The binder covers a largely helical patch on aspartate racemase from Enterobacterales, along with nearby loops and strand residues. This surface mixes aromatic and aliphatic side chains with polar and charged ones. All structures and binding changes here are computed, and none is confirmed by measurement.

The target sequence is: MNDACVRPEWVGVIATQGTLEAGWYQHRLAQQDIEVVVPTEEELTQWFVPGCYAVKRGALKEGGEWLSLQANALFARGAQKLVLACTEVPVALEAVNAPFRHLTFDPAQALAERCSQLWQITR

The starting binder, an antibody Fv, is: VH: QVQLVESGGGLVKPGGSLRLSCAASGFTLTYLITNWVRQAPGKGLEWVGRIMPKIGSYTTDHAAPVKGRFAISRDDSENTLYLQMNSLKTEDTAVYYCTTLAVEDDDGGSEIGFVWGQGTMVTVSS VL: DIQMTQSPSSLSASVGDRVTITCRAGQSIRTPVNWYQQKPGKAPKLLIYANDDLRSGVPSRFSGSGSGTDFTLTISSLQREDFATYYCQQHHNGMSFGGGTKVEIK

Numbering runs sequentially along each chain. Binder residues carry VH or VL, and unlabelled residues belong to the target. Each candidate is made from, and compared with, the best design so far, called the template.

Would you expect VH L32F and VH P53A, in CDR-H1 and CDR-H2, to destabilise the complex?

Result: Yes, the complex is likely destabilised. VH Leu32 only grazes Asn72, whereas phenylalanine reaches Pro99, and VH Ile33 gains a backbone hydrogen bond to Asn72. But VH Pro53 rests on Leu69, which alanine scarcely reaches. Losing that packing, or proline's rigidity, may outweigh the gains.

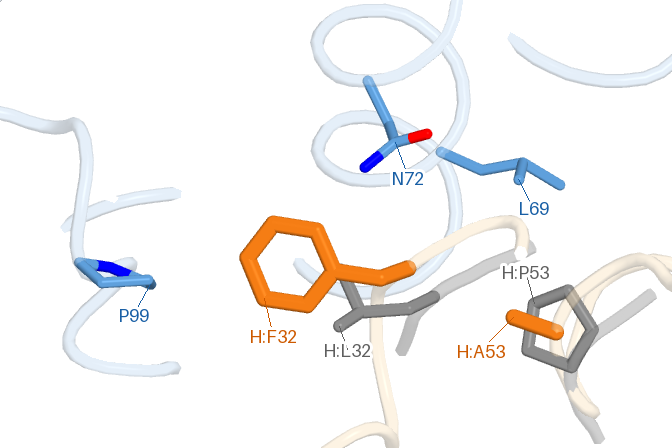
VH L32F and VH P53A near Leu69, Asn72 and Pro99, with old side chains gray, new ones orange and target residues blue. The close-ups each come from a single predicted structure, whose polar contacts are dashed; only those that persist from model to model count as bonds in the text.

Might the variant with VH I33V in CDR-H1 and VH L101K in CDR-H3 bind more poorly?

Result: Yes, much poorer binding is expected. In the template, VH Ile33 meets Leu69, and VH Leu101 lies against Asn72, Phe75 and Ala76. The candidate has no reliable pose, but shortening one hydrophobic contact and putting charge into another could plausibly do the damage.

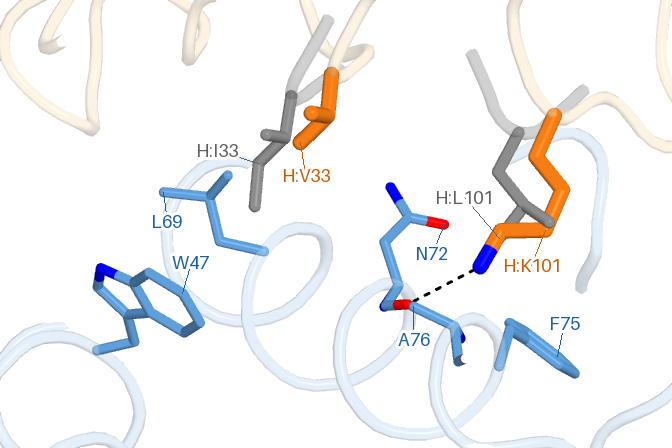
VH I33V and VH L101K near Leu69, Phe75 and Ala76.

What do VL R30Y and VL T31K, both in CDR-L1, do to the strength of the complex?

Result: They are predicted to weaken it greatly. VL Arg30 brushes Trp10 and Val36, while VL Thr31 sits against Arg77. No dependable pose emerges. Lysine beside Arg77 might be repelled, though the tyrosine could also be responsible.

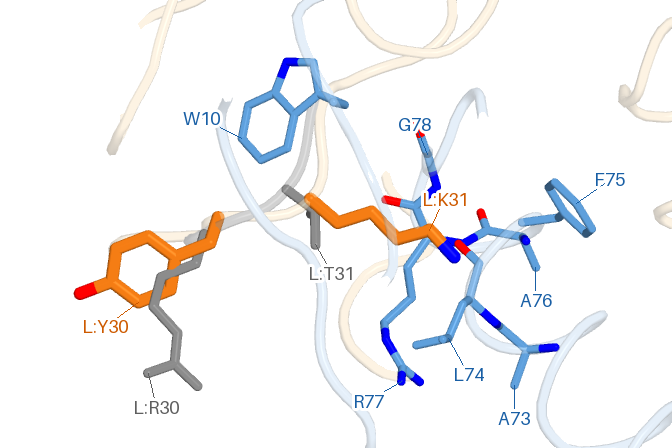
VL R30Y and VL T31K laid onto the template's pose, near Trp10 and Arg77.

Can you assess whether VH I55F, in CDR-H2, and VL T31V make a better or a worse binder?

Result: A far worse binder, by prediction. VH Ile55 fits against Glu65 and Trp66, where a phenyl ring may be too bulky. Valine keeps the shape of VL Thr31 but removes its hydroxyl near Arg77. The candidate's placement is too uncertain to tell which matters.

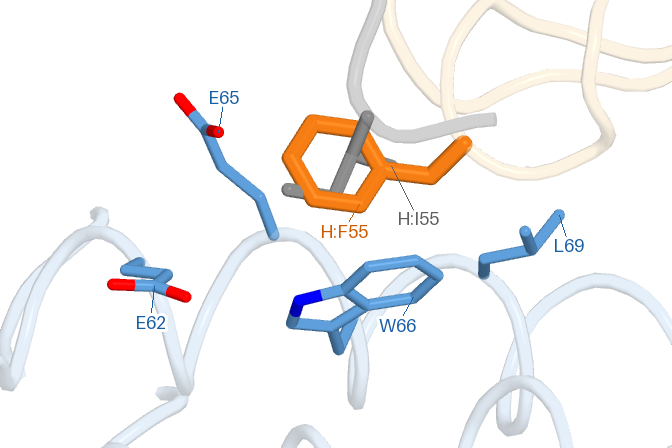
VH I55F near Glu65, Trp66 and Leu69.

Suppose someone swapped in VH I55L and VL T31L. Would that be an upgrade for binding?

Result: No, a large predicted downgrade, without a trustworthy pose. Leucine matches isoleucine in size, so bulk cannot explain a problem at VH position 55, though branching might. Alternatively, the fault may lie in replacing the small, polar VL Thr31 beside Arg77.

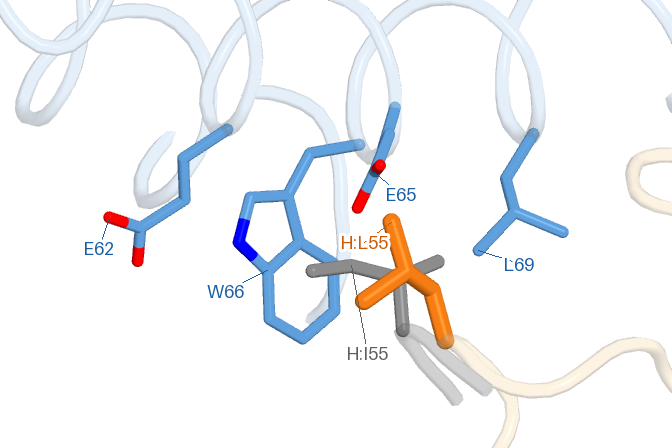
VH I55L near Glu65, Trp66 and Leu69.

Would you expect VL T31F and VL P32T to destabilise the complex?

Result: Yes, it is likely destabilised severely, and no convincing pose is found. VL Pro32 normally nestles against Trp10 and Gly78, and threonine would loosen the loop there. Every candidate replacing VL Thr31 has fared badly, but each carries a second mutation, so its importance remains an inference.

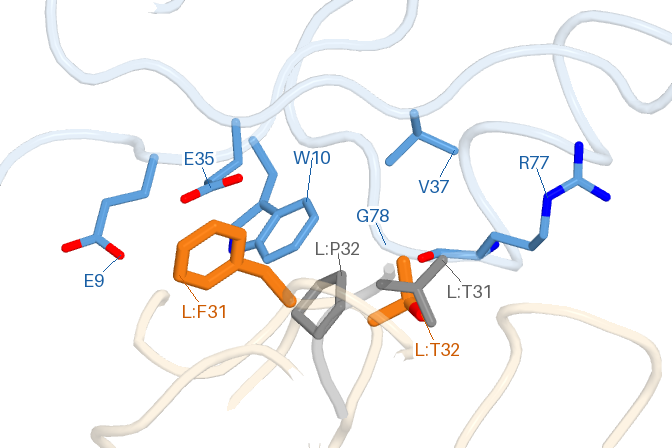
VL T31F and VL P32T laid onto the template's pose, near Trp10, Arg77 and Gly78.

Might the variant with VH Y31G in CDR-H1 and VL H92N in CDR-L3 bind more poorly?

Result: No; it should bind better, and it becomes the template. VH Tyr31 lies on Glu65 and Val96, whereas glycine just skims Asn72. VL His92 lightly touches Arg77, and asparagine makes no lasting contact. These losses do not explain the gain, although the tyrosine may have been an awkward fit.

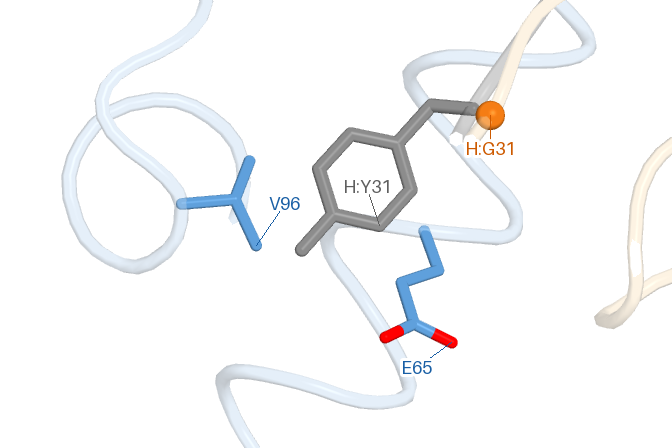
VH Y31G near Glu65 and Val96.

What do VH I33R and VH P53L do to the strength of the complex?

Result: They weaken it sharply in the prediction, leaving no credible pose. Both original residues press on Leu69. Arginine brings a long, charged side chain to that nonpolar spot, and leucine gives up proline's compact ring. Either could spoil the fit.

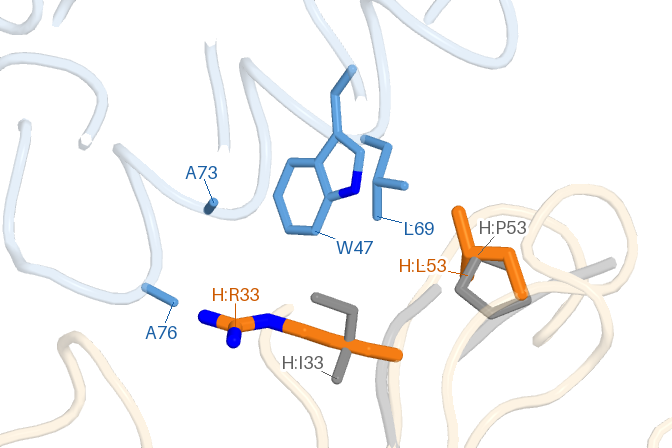
VH I33R and VH P53L laid onto the template's pose, near Trp47, Leu69 and Ala73.

Would you judge that VH G31E, with VH S110R in CDR-H3, makes a better or a worse binder?

Result: A better binder is predicted, and both mutations enter the template. Unlike glycine, VH Glu31 packs against Ser68 and hydrogen-bonds to it, despite the like charge of nearby Glu65. VH Ser110 hardly reaches His102. Arginine lies against it, hydrogen-bonds to it through both side chain and backbone, and also bonds to the Pro99 backbone. VH Val103 gains contact with His102 too. The added polar contacts probably help, but the two mutations cannot be credited separately.

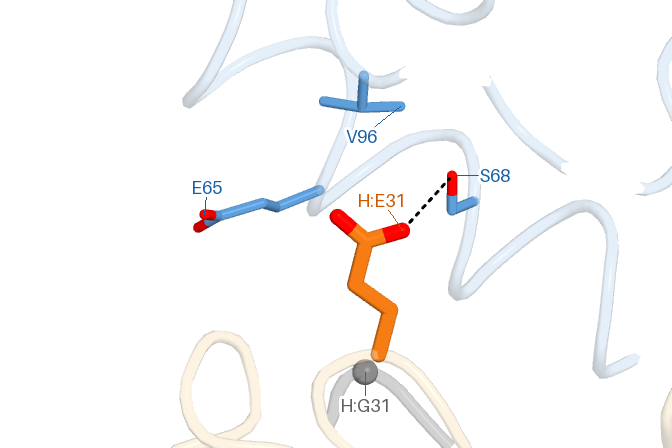
VH G31E near Glu65, Ser68 and Val96.

Suppose someone swapped in VH L101Y and VH I112Y, both in CDR-H3. Would that be an upgrade?

Result: No, a steep downgrade is expected. VH Leu101 and VH Ile112 both contact Phe75, and the latter also meets Leu103. With two tyrosines the binder cannot be placed reliably, perhaps because their larger, polar-tipped rings crowd this hydrophobic patch.

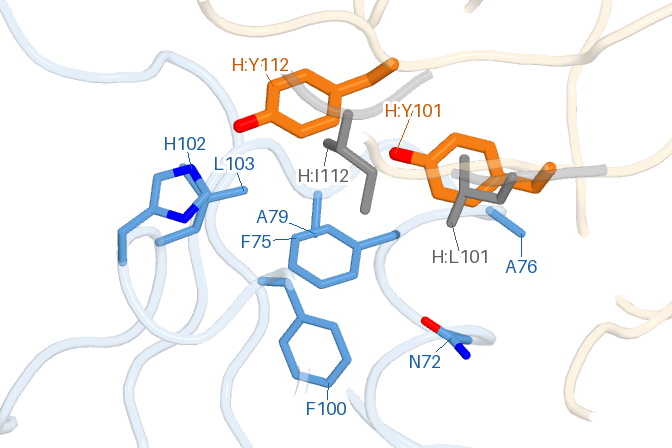
VH L101Y and VH I112Y near Phe75, Ala76 and Leu103.

Would you expect VH I55V and VH R110S to destabilise the complex?

Result: Yes, it is likely destabilised by a wide margin. Valine keeps isoleucine's contacts with Glu65, Trp66 and Leu69. Serine still touches His102, but arginine's hydrogen bonds disappear, as does the contact between VH Val103 and His102. This points to VH Arg110, although the shorter valine may contribute.

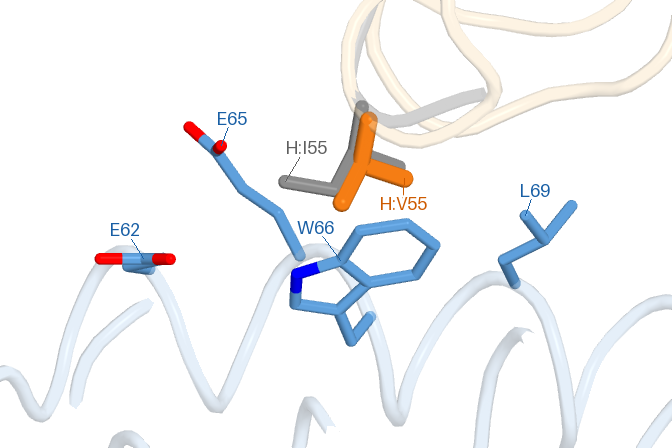
VH I55V near Glu65, Trp66 and Leu69.

Might the variant with VH L32K and VH M52I, the latter in CDR-H2, bind more poorly?

Result: No; binding should be similar, and the template stays. VH Leu32 has only a glancing contact with Asn72, and lysine has no steady one. Isoleucine preserves methionine's packing against Trp47 and Leu69, as suits a hydrophobic substitute. VH Glu31 loses its hydrogen bond to Ser68 without an evident net cost.

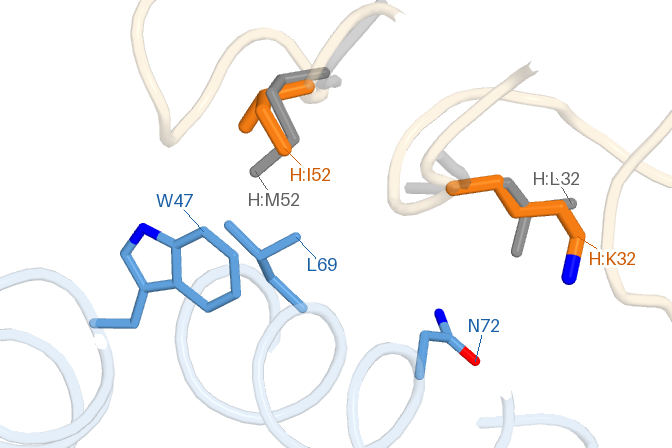
VH L32K and VH M52I near Trp47, Leu69 and Asn72.

What do VH G56W in CDR-H2 and VL H91F in CDR-L3 do to the strength of the complex?

Result: They are computed to weaken it markedly, with no secure pose. VH Gly56 sits just within reach of Leu69, where tryptophan may not fit. VL His91 contacts Ala76 and Arg77, and phenylalanine keeps a ring there but discards its polarity.

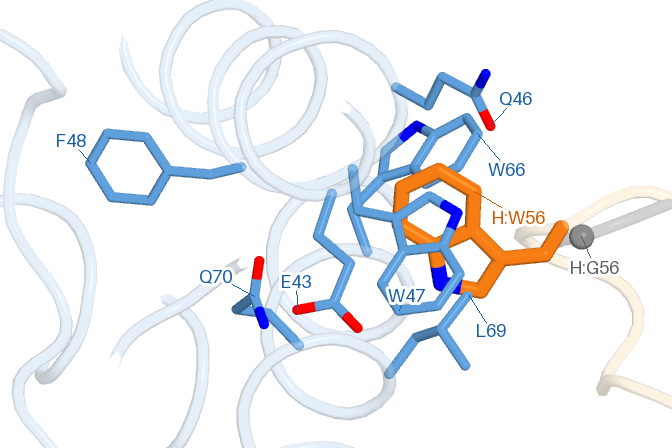
VH G56W laid onto the template's pose, near Trp47, Trp66 and Leu69.

Can you assess whether VL D52P and VL R55G, in CDR-L2, make a better or a worse binder?

Result: A much worse binder, as modelled, and its pose is uncertain. VL Asp52 hydrogen-bonds to Gln80 while lying against the like-charged Glu9. VL Arg55 has no persistent target contact. Proline would remove the hydrogen bond, and either mutation could reshape the loop.

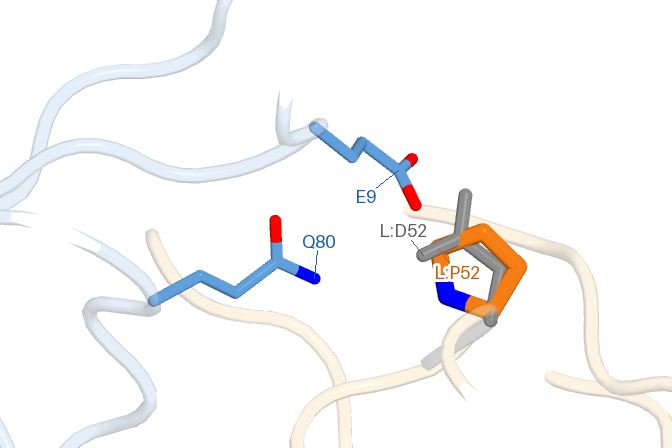
VL D52P laid onto the template's pose, near Glu9 and Gln80.

Suppose someone swapped in VH I33F and VL R55H. Would that be an upgrade?

Result: No, a predicted downgrade. Phenylalanine extends isoleucine's contact with Leu69 to Asn72, Ala73 and Ala76, while VH Glu31 loses its bond to Ser68. Neither residue at VL position 55 engages the target steadily. Broader contact need not mean better fit, and the ring may shift its neighbours.

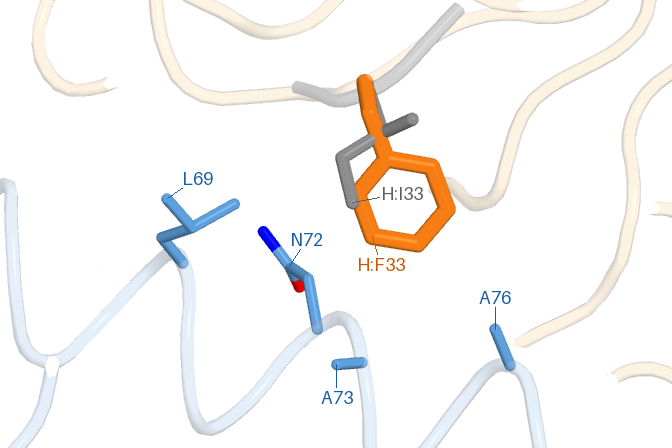
VH I33F near Leu69, Asn72, Ala73 and Ala76.

Would you expect VH F114W in CDR-H3 and VL N51S in CDR-L2 to destabilise the complex?

Result: No, stability likely stays about the same, so the template is kept. Tryptophan rests on Ala76 just as phenylalanine does, finding no new partner. Serine gives up only asparagine's faint contacts with Glu9 and Trp10.

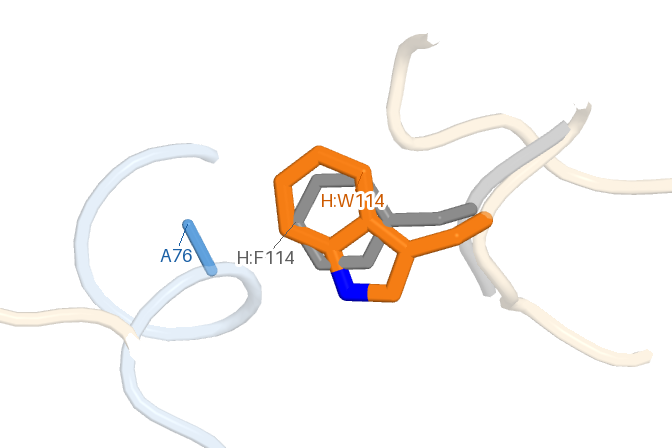
VH F114W beside Ala76.

Might the variant with VH M52L and VH G56A bind more poorly?

Result: No; it should bind better, and it becomes the template. Leucine keeps methionine's contact with Trp47 but leaves Leu69. Where glycine only skims Leu69, alanine also brushes Trp47 and Trp66. VH Ile33 gains Ala73, while VH Ile55 loses Leu69 and VL Arg30 loses a salt bridge to Glu35. This mixed exchange does not clearly explain the gain, though alanine may steady the loop.

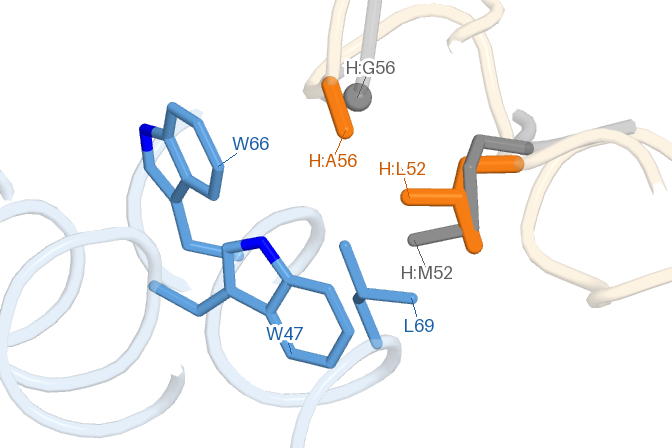
VH M52L and VH G56A near Trp47, Trp66 and Leu69.

The best design overall carries VH Y31E, VH M52L, VH G56A, VH S110R and VL H92N. Its interface is modelled with confidence, and it is predicted to bind far better than the start.

Its sequence is: VH: QVQLVESGGGLVKPGGSLRLSCAASGFTLTELITNWVRQAPGKGLEWVGRILPKIASYTTDHAAPVKGRFAISRDDSENTLYLQMNSLKTEDTAVYYCTTLAVEDDDGGREIGFVWGQGTMVTVSS VL: DIQMTQSPSSLSASVGDRVTITCRAGQSIRTPVNWYQQKPGKAPKLLIYANDDLRSGVPSRFSGSGSGTDFTLTISSLQREDFATYYCQQHNNGMSFGGGTKVEIK

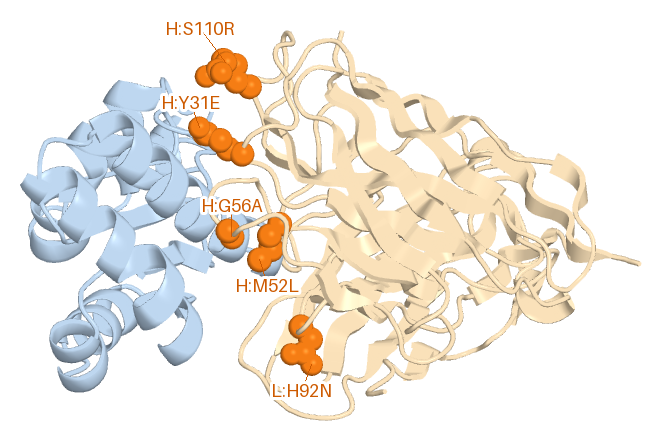
The final complex, with the target pale blue, the binder pale orange and side chains that differ from the start as orange spheres.

What does this target want from a binder? The predictions favor moderately sized nonpolar side chains over Trp47, Trp66 and Leu69, supplied by VH Ile33, VH Leu52, VH Pro53 and VH Ile55, with a small residue at VH position 56. Around Phe75, Ala76 and Leu103 they favor the aliphatic VH Leu101 and VH Ile112, with either phenylalanine or tryptophan at VH position 114. Polar contacts flank this core: VH Glu31 meets Ser68 and Asn72, and VH Arg110, helped by VH Val103, holds Pro99 and His102.

On the other side, the predictions favor keeping VL Thr31, VL Pro32 and VL His91 against Trp10 and the stretch from Ala76 to Gly78. VL Tyr49 hydrogen-bonds to the backbone of Phe75 and Ala79, and VL Asp53 to Gln80. The predictions disfavor charge or larger rings in place of the core's aliphatic residues, replacing the interface prolines, and shortening VH Arg110. Because the mutations come in pairs, each of these preferences remains an inference.